Q: What is the target?

A: It is UPF0235 protein DCG48_13125 from Alphaproteobacteria, or possibly one domain of it.

Q: Here is the target sequence: MAGPFAPTAGGLSVRLRLTPGGRANRIEGVIPDADGGRVLKAQVTAAPEKGKANQALVKMLAKEWGIAKSGIEVVQGQTARNKTLLIRGDGAALAEAMTNWCKTKGWSFND

The binder, a nanobody numbered sequentially along its chain, starts as: DVQLQASGGGSVQAGGSLRLSCVASQNLFNFNHMGWYRQVPGSQRERVALIMKKNAAYAGSVEGRFTISRDNAKNSIYLQMNNLKPEDSAVYYCRAQFSSDYWGQGTQVTVSS

Predicted complex (target, then binder):
């Protein structure tokens, strides 16, 4: 099964499912999605309207990954729960770092 | 306008250790990632290690021997190189990447057998 991370020419593509209006800002793990692939699951407390949930999501991920917020862009699903993000940079190197990050969390996606 | 200042290279016997440092002219959170690359004459630069916050990736040839780390307060990343081998001899460069690539000047590492 394809994991949530895919190298691209512009960086690393990240598939994610976001729950707005939740009880906490947290990244919950890796889950299957409807197309047979895998996505990161996250929630934020911010409401879904006017991009507030997306802004909270990017802020949380930037802090977790220790990178600039402006280096993370929502490129698909701006108004949907299923989103694709782009992390700008060296996509292959970022994919390796993100795989290691998932291992430190105990999350698996390449079975 | 980003400047990266790399240091800590030198000569060491095989089995020895060195610690490279790279100081950035701005907050490390302004970059998507930073890393160390190395180059021998006549070859392309190869990635040695990459770091975001604590998440790192390593070339297979150095995994278990090299450790990349960062100190946000000092705007610095480091490469601790243990159990050095002659094939680790190269010029080492630090890199910071965001919308553009920023490279430090190289620091020579020479490992004699």
């Amino acid at each position: 099964m394809a994991g949530p991370f895919a190298p691209t020419a512009g960086g690393l593509s990240v598939r994610l499912r976001l729950t707005p209006g939740g009880r906490a800002n947290r990244i919950e793990g890796v889950i299957p999605d409807a197309d047979g692939g895998r996505v990161l699951k996250a929630q934020v407390t911010a409401a879904p309207e006017k991009g507030k949930a997306n802004q909270a999501l990017v802020k949380m991920l930037a802090k977790e990954w220790g990178i600039a917020k402006s280096g993370i862009e929502v490129v698909q699903g701006q108004t949907a729960r299923n989103k694709t993000l782009l992390i700008r940079g060296d996509g292959a190197a970022l994919a390796e770092a993100m795989t290691n990050w998932c291992k430190t969390k105990g999350w698996s996606f390449n079975d | 306008d980003v400047q990266l200042q790399a240091s800590g290279g030198g000569s060491v016997q095989a089995g020895g250790s060195l610690r490279l440092s790279c100081v950035a002219s701005q907050n490390l959170f302004n970059f998507n990632h930073m890393g160390w690359y190395r180059q021998v004459p006549g070859s392309q630069r190869e990635r040695v290690a990459l770091i975001m916050k604590k998440n790192a990736a390593y070339a297979g040839s150095v995994e278990g021997r090299f450790t990349i780390s960062r100190d946000n307060a000092k705007n610095s990343i480091y490469l601790q190189m243990n159990n050095l081998k002659p094939e680790d001899s190269a010029v080492y460069y630090c890199r910071a990447q965001f919308s553009s690539d920023y490279w430090g000047q190289g620091t020579q590492v020479t490992v004699s057998s």

Where is the site?

A: It spans target Trp65 to Gly71 and Ile87 to Thr104, where loops offering backbone hydrogen bonds adjoin partly hydrophobic helices. All structures and binding outcomes here are computed rather than measured, and may be mistaken.

Q: The first trial changes binder Lys54 to Asp in CDR2 and Phe98 to Gly in CDR3. Lys54 has no lasting contact, while Phe98 rests against target Ala68 and Ser70. Is the interaction likely to be reinforced?

A: Yes, likely reinforced, so this becomes the template, the best design so far, on which further mutations are made. Asp54 also lacks a steady partner, and Gly98 only grazes target Arg88. Shedding the ring may help CDR3 settle, but neither mutation is tested alone.

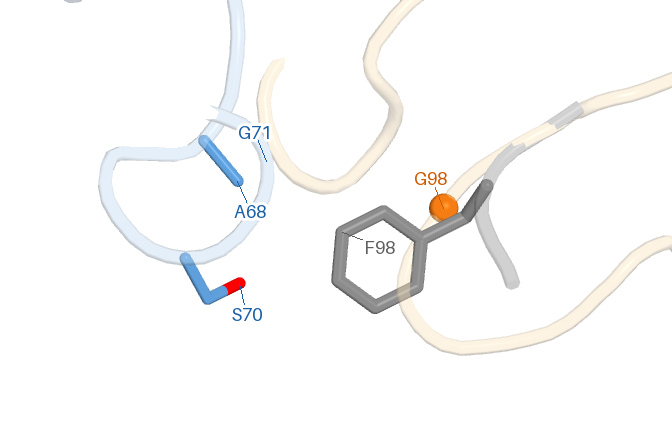
Phe98 to Gly near target Ala68, Ser70 and Gly71, with the old side chain gray, the new orange and the target blue. Each close-up shows one of several predicted models, with close polar atoms joined by dashes; the text counts only contacts that most of the models share.

Q: Next come Phe29 to Ile in CDR1 and Arg95 to Tyr in CDR3. Phe29 lies against target Gly66 and shares a backbone hydrogen bond with Ala68; Arg95 brushes target Asp90. Does the binder become less sticky?

A: Yes, far less sticky in the prediction, so the template stays. No reliable bound arrangement emerges, leaving no contacts to explain why.

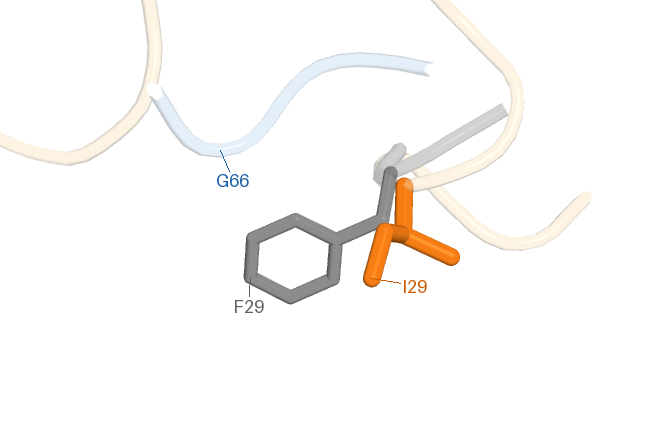
Phe29 to Ile beside target Gly66.

Q: In CDR1, binder Asn32 touches target Gly71 and hydrogen-bonds to the backbone of Arg88, which binder Gly98 grazes. Would Asn32 to Val with Gly98 to Asn compromise the hold?

A: Yes, likely compromising it severely. The binder cannot be placed with confidence. Position 98 may have little room for a side chain, though this pair cannot establish that.

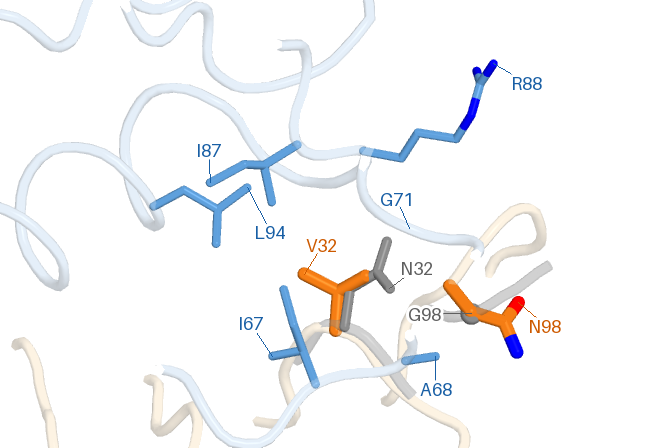
Asn32 to Val and Gly98 to Asn, with target Ile67, Gly71 and Arg88.

Q: Binder Phe29 meets target Gly66 and Ala68, and Leu50 in CDR2 sits against target Ala93. Are Phe29 to Ser and Leu50 to Ile likely to reinforce the interaction?

A: No, it is likely left about as is, and the template is unchanged. Ser29 keeps the backbone bond to Ala68, and Ile50 still covers Ala93. The ring therefore seems dispensable, and a similar hydrophobic residue can apparently replace the leucine.

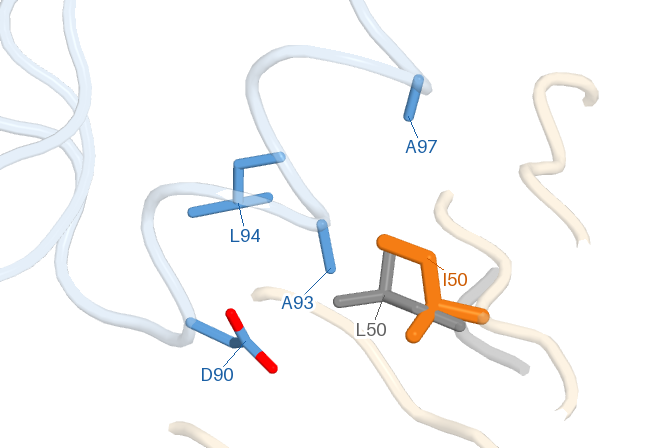
Leu50 to Ile near target Ala93, Leu94 and Ala97.

Q: In CDR1, Phe31 skims target Gly66 to Ala68, while Asn32 engages target Gly71 and Arg88. With Phe31 to Ile and Asn32 to Ser, is the binder less sticky?

A: Yes, it is predicted to be less sticky. Its placement is too uncertain to show which mutation is responsible.

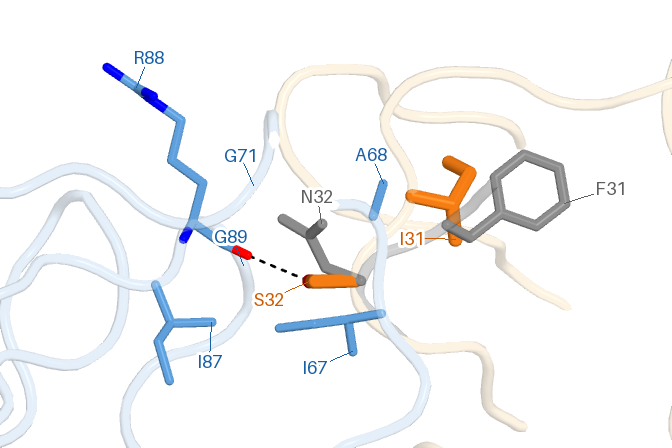
Phe31 to Ile and Asn32 to Ser, with target Ala68, Gly71 and Arg88.

Q: Would Lys53 to Gly in CDR2 and Arg95 to Gln compromise the hold? Lys53 lies along target Trp65 and Gly66, bonding backbone to backbone with Trp65, and Arg95 hardly reaches target Asp90.

A: Unlikely; the hold would probably tighten greatly, and both mutations enter the template. Gly53 keeps the backbone bond, Gln95 has no steady contact, and binder Met52 now reaches target Ala97. Glycine may let CDR2 seat more closely, although removing the arginine could also contribute.

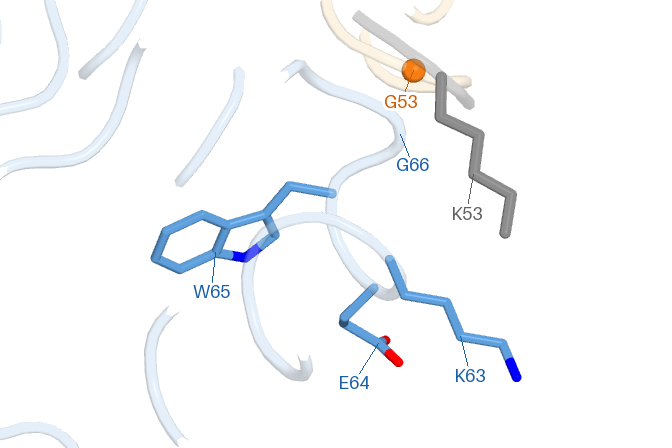
Lys53 to Gly beside target Trp65 and Gly66.

Q: In CDR1, His33 contacts target Gly89 and Leu94 and bonds to the Asp90 backbone; Phe29 still meets target Gly66 and Ala68. Is the interaction reinforced by Phe29 to Ile with His33 to Gln?

A: No, likely undermined badly. Ile29 keeps the old contacts and adds target Ile67. Gln33 keeps the hydrogen bond but leaves Leu94, and binder Met52 loses target Ala97. This suggests that the histidine ring supplies packing a flexible amide cannot.

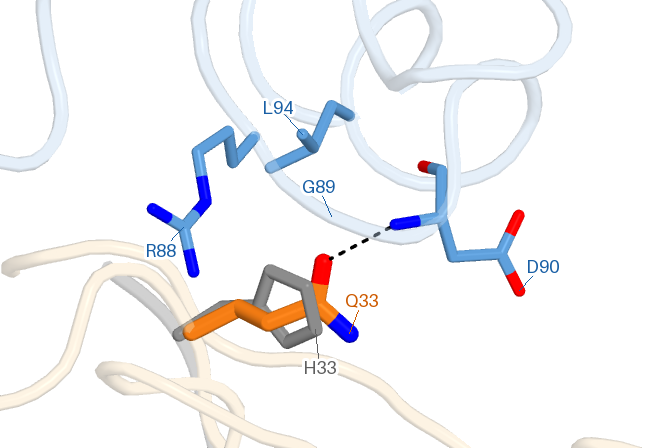
His33 to Gln among target Gly89, Asp90 and Leu94.

Q: In CDR2, Leu50 covers target Ala93, and the Tyr58 backbone bonds to target Glu96. Do Leu50 to Pro and Tyr58 to Asp make the binder less sticky?

A: Yes, much less sticky, as modelled. Pro50 touches target Ala93, Glu96 and Ala97, but Asp58 loses the bond. Proline may distort the binder's strand, and aspartate may be repelled by Glu96.

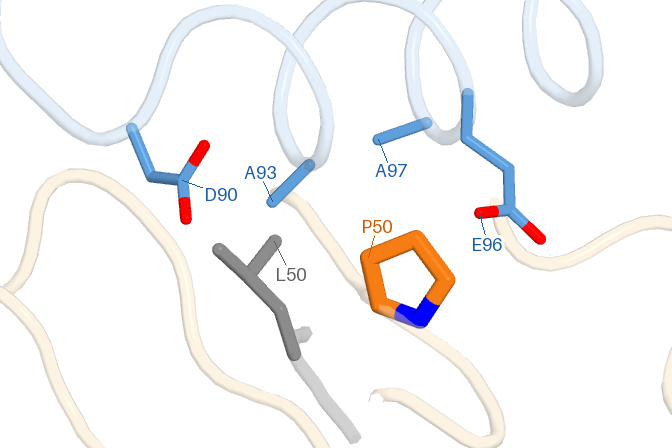
Leu50 to Pro facing target Ala93, Glu96 and Ala97.

Q: Would Leu50 to Val with Gly98 to Glu compromise the hold? Leu50 rests on target Ala93, and the Gly98 backbone now bonds to target Arg88.

A: Yes, likely compromising it. Val50 still meets Ala93, but Glu98 loses the bond and forms no steady salt bridge with Arg88. The backbone bond between binder Phe31 and target Ala68 also goes. Glycine's flexibility may matter more here than a complementary charge.

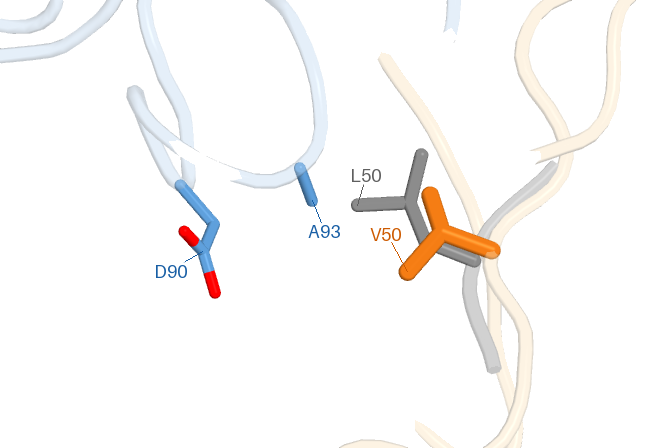
Leu50 to Val near target Asp90 and Ala93.

Q: Binder Asn30 in CDR1 brushes target Ala68, and binder Gly53 pairs with the target's Trp65 backbone. Are Asn30 to Leu and Gly53 to Leu likely to reinforce the interaction?

A: No, they likely undermine it greatly. Without a dependable pose, crowding by leucine beside Trp65 is only a possible explanation.

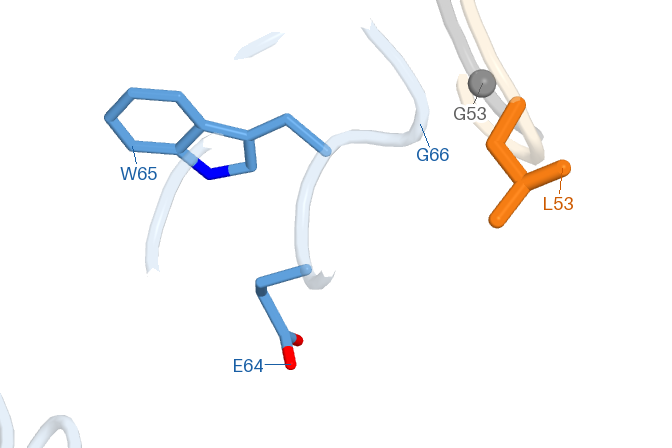
Gly53 to Leu beside target Glu64, Trp65 and Gly66.

Q: Binder Asn32 bonds to the backbones of target Gly71 and Arg88, and binder Leu50 covers target Ala93. With Asn32 to Thr and Leu50 to Lys, does stickiness fall?

A: Yes, predicted stickiness falls sharply, and the binder's position is unresolved. Burying lysine's charge against a nonpolar alanine could be costly, though threonine may share the blame.

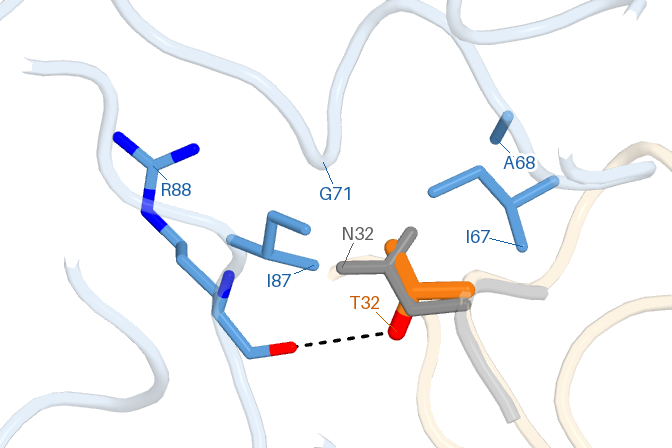
Asn32 to Thr with target Ile67, Gly71 and Arg88.

Q: Would Asn32 to Val with Ser99 to Arg in CDR3 compromise the hold? Asn32 has those same bonds, and Ser99 only grazes target Arg88.

A: Unlikely; the hold would probably tighten, and this becomes the template. Val32 nestles against target Ile67, Arg99 remains marginal, and binder Tyr37 gains a hydrogen bond to target Asp90. Hydrophobic packing may repay the lost bonds. Valine's earlier poor showing may thus reflect its partner, Asn98, or the older template.

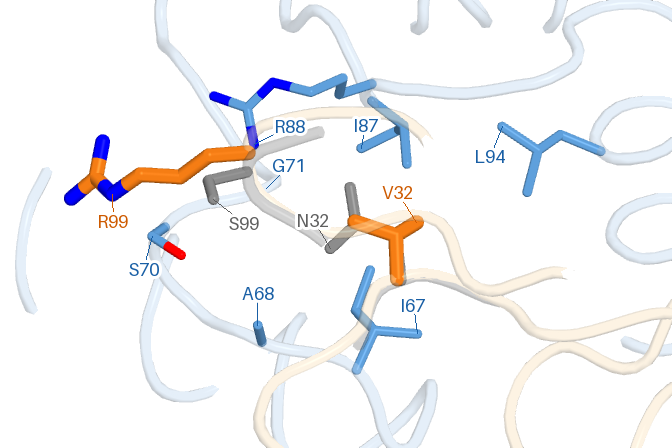
Asn32 to Val and Ser99 to Arg, with target Ile67, Gly71 and Arg88.

Q: The backbones of binder Gly53 and Tyr58 bond to target Trp65 and Glu96, respectively. Is the interaction reinforced by Gly53 to Asn and Tyr58 to Arg?

A: No, likely undermined severely. Asn53 bonds to the target backbone at Glu64 and Trp65, and Arg58 to target Asn100. However, binder Met52 and Asn55 both leave target Ala97, and Asn55 also leaves target Trp101. The new polar contacts seem a poor exchange for that packing.

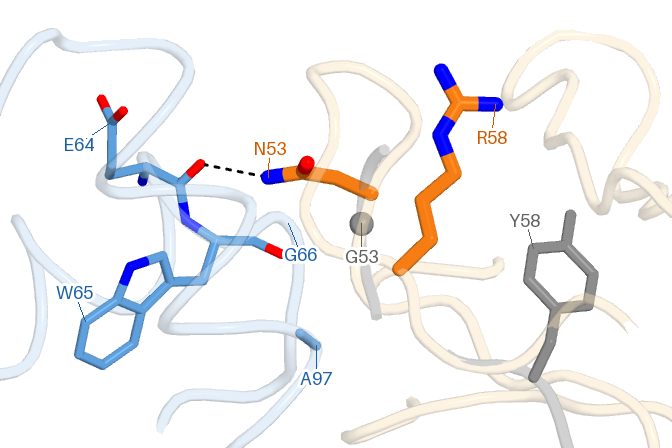
Gly53 to Asn and Tyr58 to Arg, with target Glu64, Trp65 and Ala97.

Q: Binder His33 engages target Gly89, Asp90 and Leu94, while binder Gln95 has no regular partner. Do His33 to Asn and Gln95 to Arg leave the binder less sticky?

A: Yes, far less sticky by prediction. Asn33 only skims the surface, Arg95 finds no steady contact, and binder Tyr37 loses its bond to Asp90. Asparagine may be too short to stand in for histidine, and restoring arginine may undo an earlier gain.

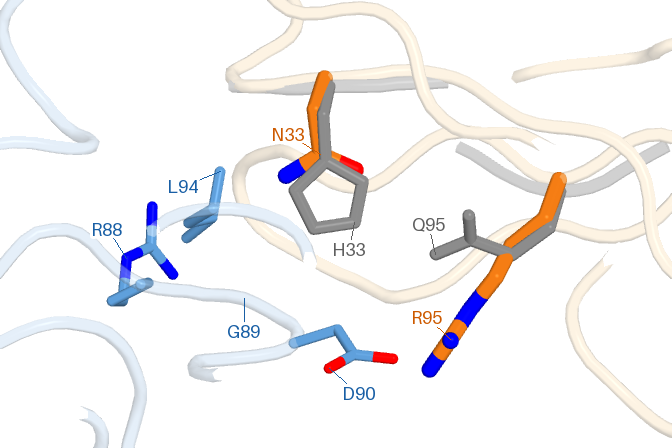
His33 to Asn and Gln95 to Arg, with target Gly89, Asp90 and Leu94.

Q: Would Leu50 to Asp and Gly98 to Ala compromise the hold, given that Leu50 touches target Ala93 and Gly98 bonds to target Arg88?

A: Yes, likely compromising it heavily, with no trustworthy pose. An acid may be unwelcome near target Asp90 and Glu96, and even a methyl group may hinder the backbone at 98.

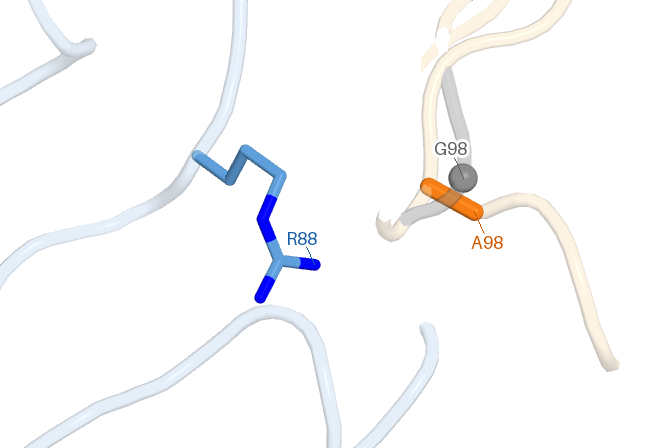
Gly98 to Ala near target Arg88, with the variant laid onto the template's pose.

Q: Binder Phe31 bonds backbone to backbone with target Ala68, and binder Arg99 brushes target Arg88. Are Phe31 to Val and Arg99 to Trp likely to reinforce the interaction?

A: No, it is likely undermined. Val31 keeps the bond and Trp99 leans on Arg88, but binder His33, Tyr37 and Ala57 lose contacts with target Gly89, Asp90 and Ala93, respectively. The changes in bulk may shift the wider interface.

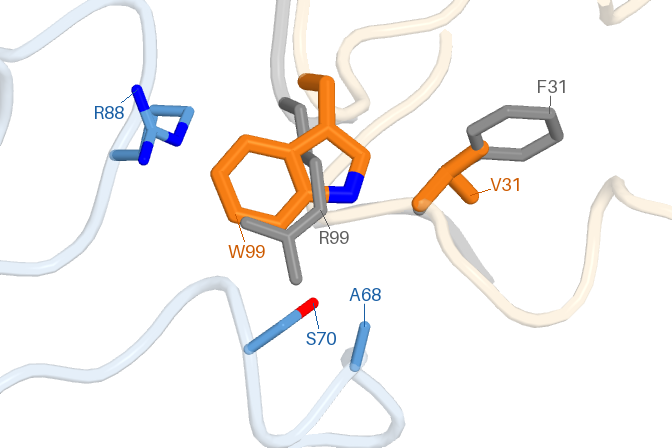
Phe31 to Val and Arg99 to Trp, with target Ala68, Ser70 and Arg88.

Q: With Phe29 to Trp and Asn30 to Lys, does the binder become less sticky? Phe29 meets target Gly66 and Ala68, and Asn30 just reaches the latter.

A: No, it is expected to be about equally sticky, so the template stands. Trp29 leaves Gly66 but keeps the backbone bond, and Lys30 stays peripheral. Both side chains seem to contribute little.

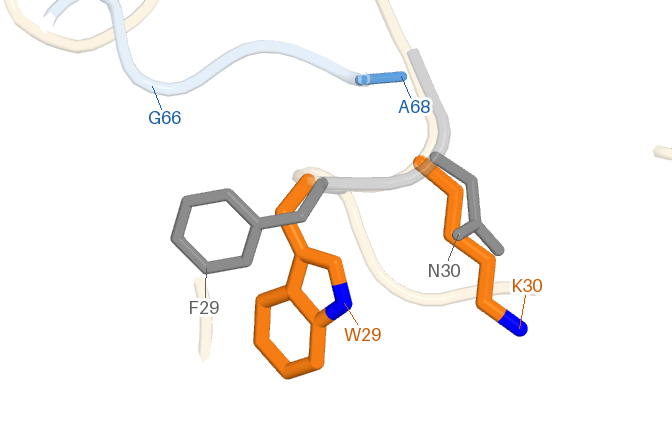
Phe29 to Trp and Asn30 to Lys beside target Gly66 and Ala68.

Q: Would Leu50 to Asn with Tyr58 to Asp compromise the hold? Leu50 covers target Ala93, and Tyr58 bonds to target Glu96.

A: Yes, likely compromising it. Asn50 still touches Ala93, but Asp58 again loses the bond, although binder Arg47 gains a salt bridge to Glu96. That gain apparently cannot offset the lost bond and a polar group on a nonpolar patch.

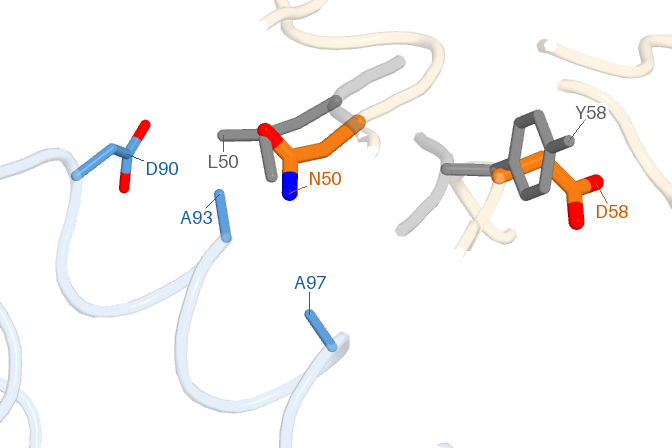
Leu50 to Asn and Tyr58 to Asp, with target Asp90, Ala93 and Ala97.

Q: Binder Phe31 and Tyr58 bond through their backbones to target Ala68 and Glu96, respectively. Is the interaction reinforced by Phe31 to Asn and Tyr58 to Leu?

A: No, likely undermined greatly. No convincing pose emerges to explain it, though the aromatic rings may support the binder's own shape.

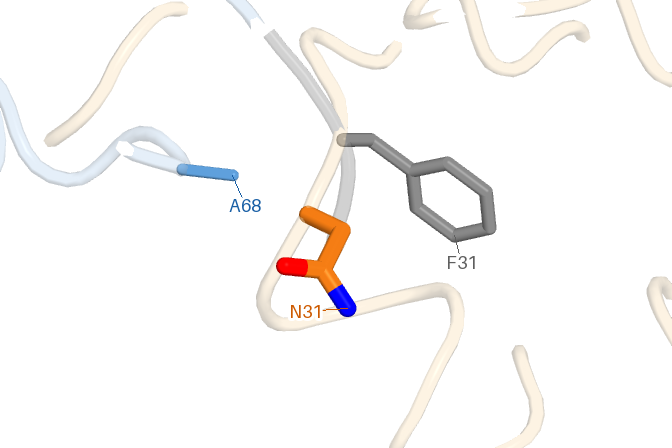
Phe31 to Asn beside target Ala68.

Q: Which design is best overall?

A: The predictions favor this one: DVQLQASGGGSVQAGGSLRLSCVASQNLFNFVHMGWYRQVPGSQRERVALIMGDNAAYAGSVEGRFTISRDNAKNSIYLQMNNLKPEDSAVYYCQAQGRSDYWGQGTQVTVSS

It carries Asn32 to Val, Lys53 to Gly, Lys54 to Asp, Arg95 to Gln, Phe98 to Gly and Ser99 to Arg. Its predicted binding is far better than at the start, and its interface is modelled with confidence.

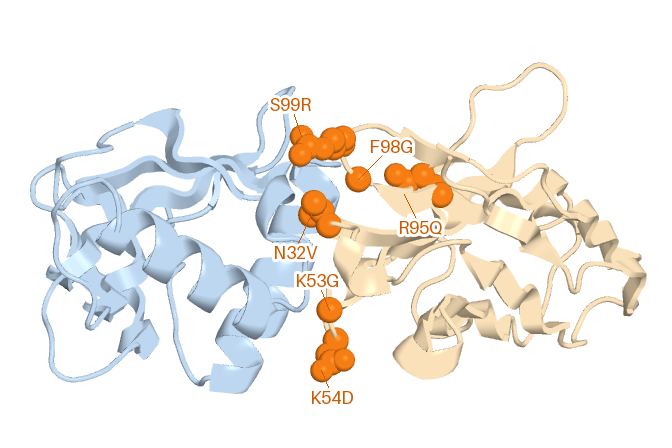
The final complex, with the target pale blue, the binder pale orange and the mutated side chains as orange spheres.

Q: What does this target want from a binder?

A: The predictions favor a hydrophobic center ringed by backbone hydrogen bonds. Binder Met52, never varied, lies among target Trp65, Ile67, Leu94, Ala97 and Met98. Around it, they favor histidine at binder position 33 against target Asp90 and Leu94, leucine or isoleucine at 50 over target Ala93, and, in the final context, valine at 32 against target Ile67. Binder positions 29, 31, 53, 56, 58 and 98 supply backbone bonds, while framework Tyr37 and Arg47 engage target Asp90.

They also favor glycine at 53 and 98, aromatic rings at 31 and 58, and glutamine over arginine at 95, whereas 29 accepts serine or tryptophan. They argue against side chains at 53 or 98, proline or polar and charged residues at 50, and trading central packing for extra polar contacts. Because every mutation comes paired with another, each single-position preference remains an inference.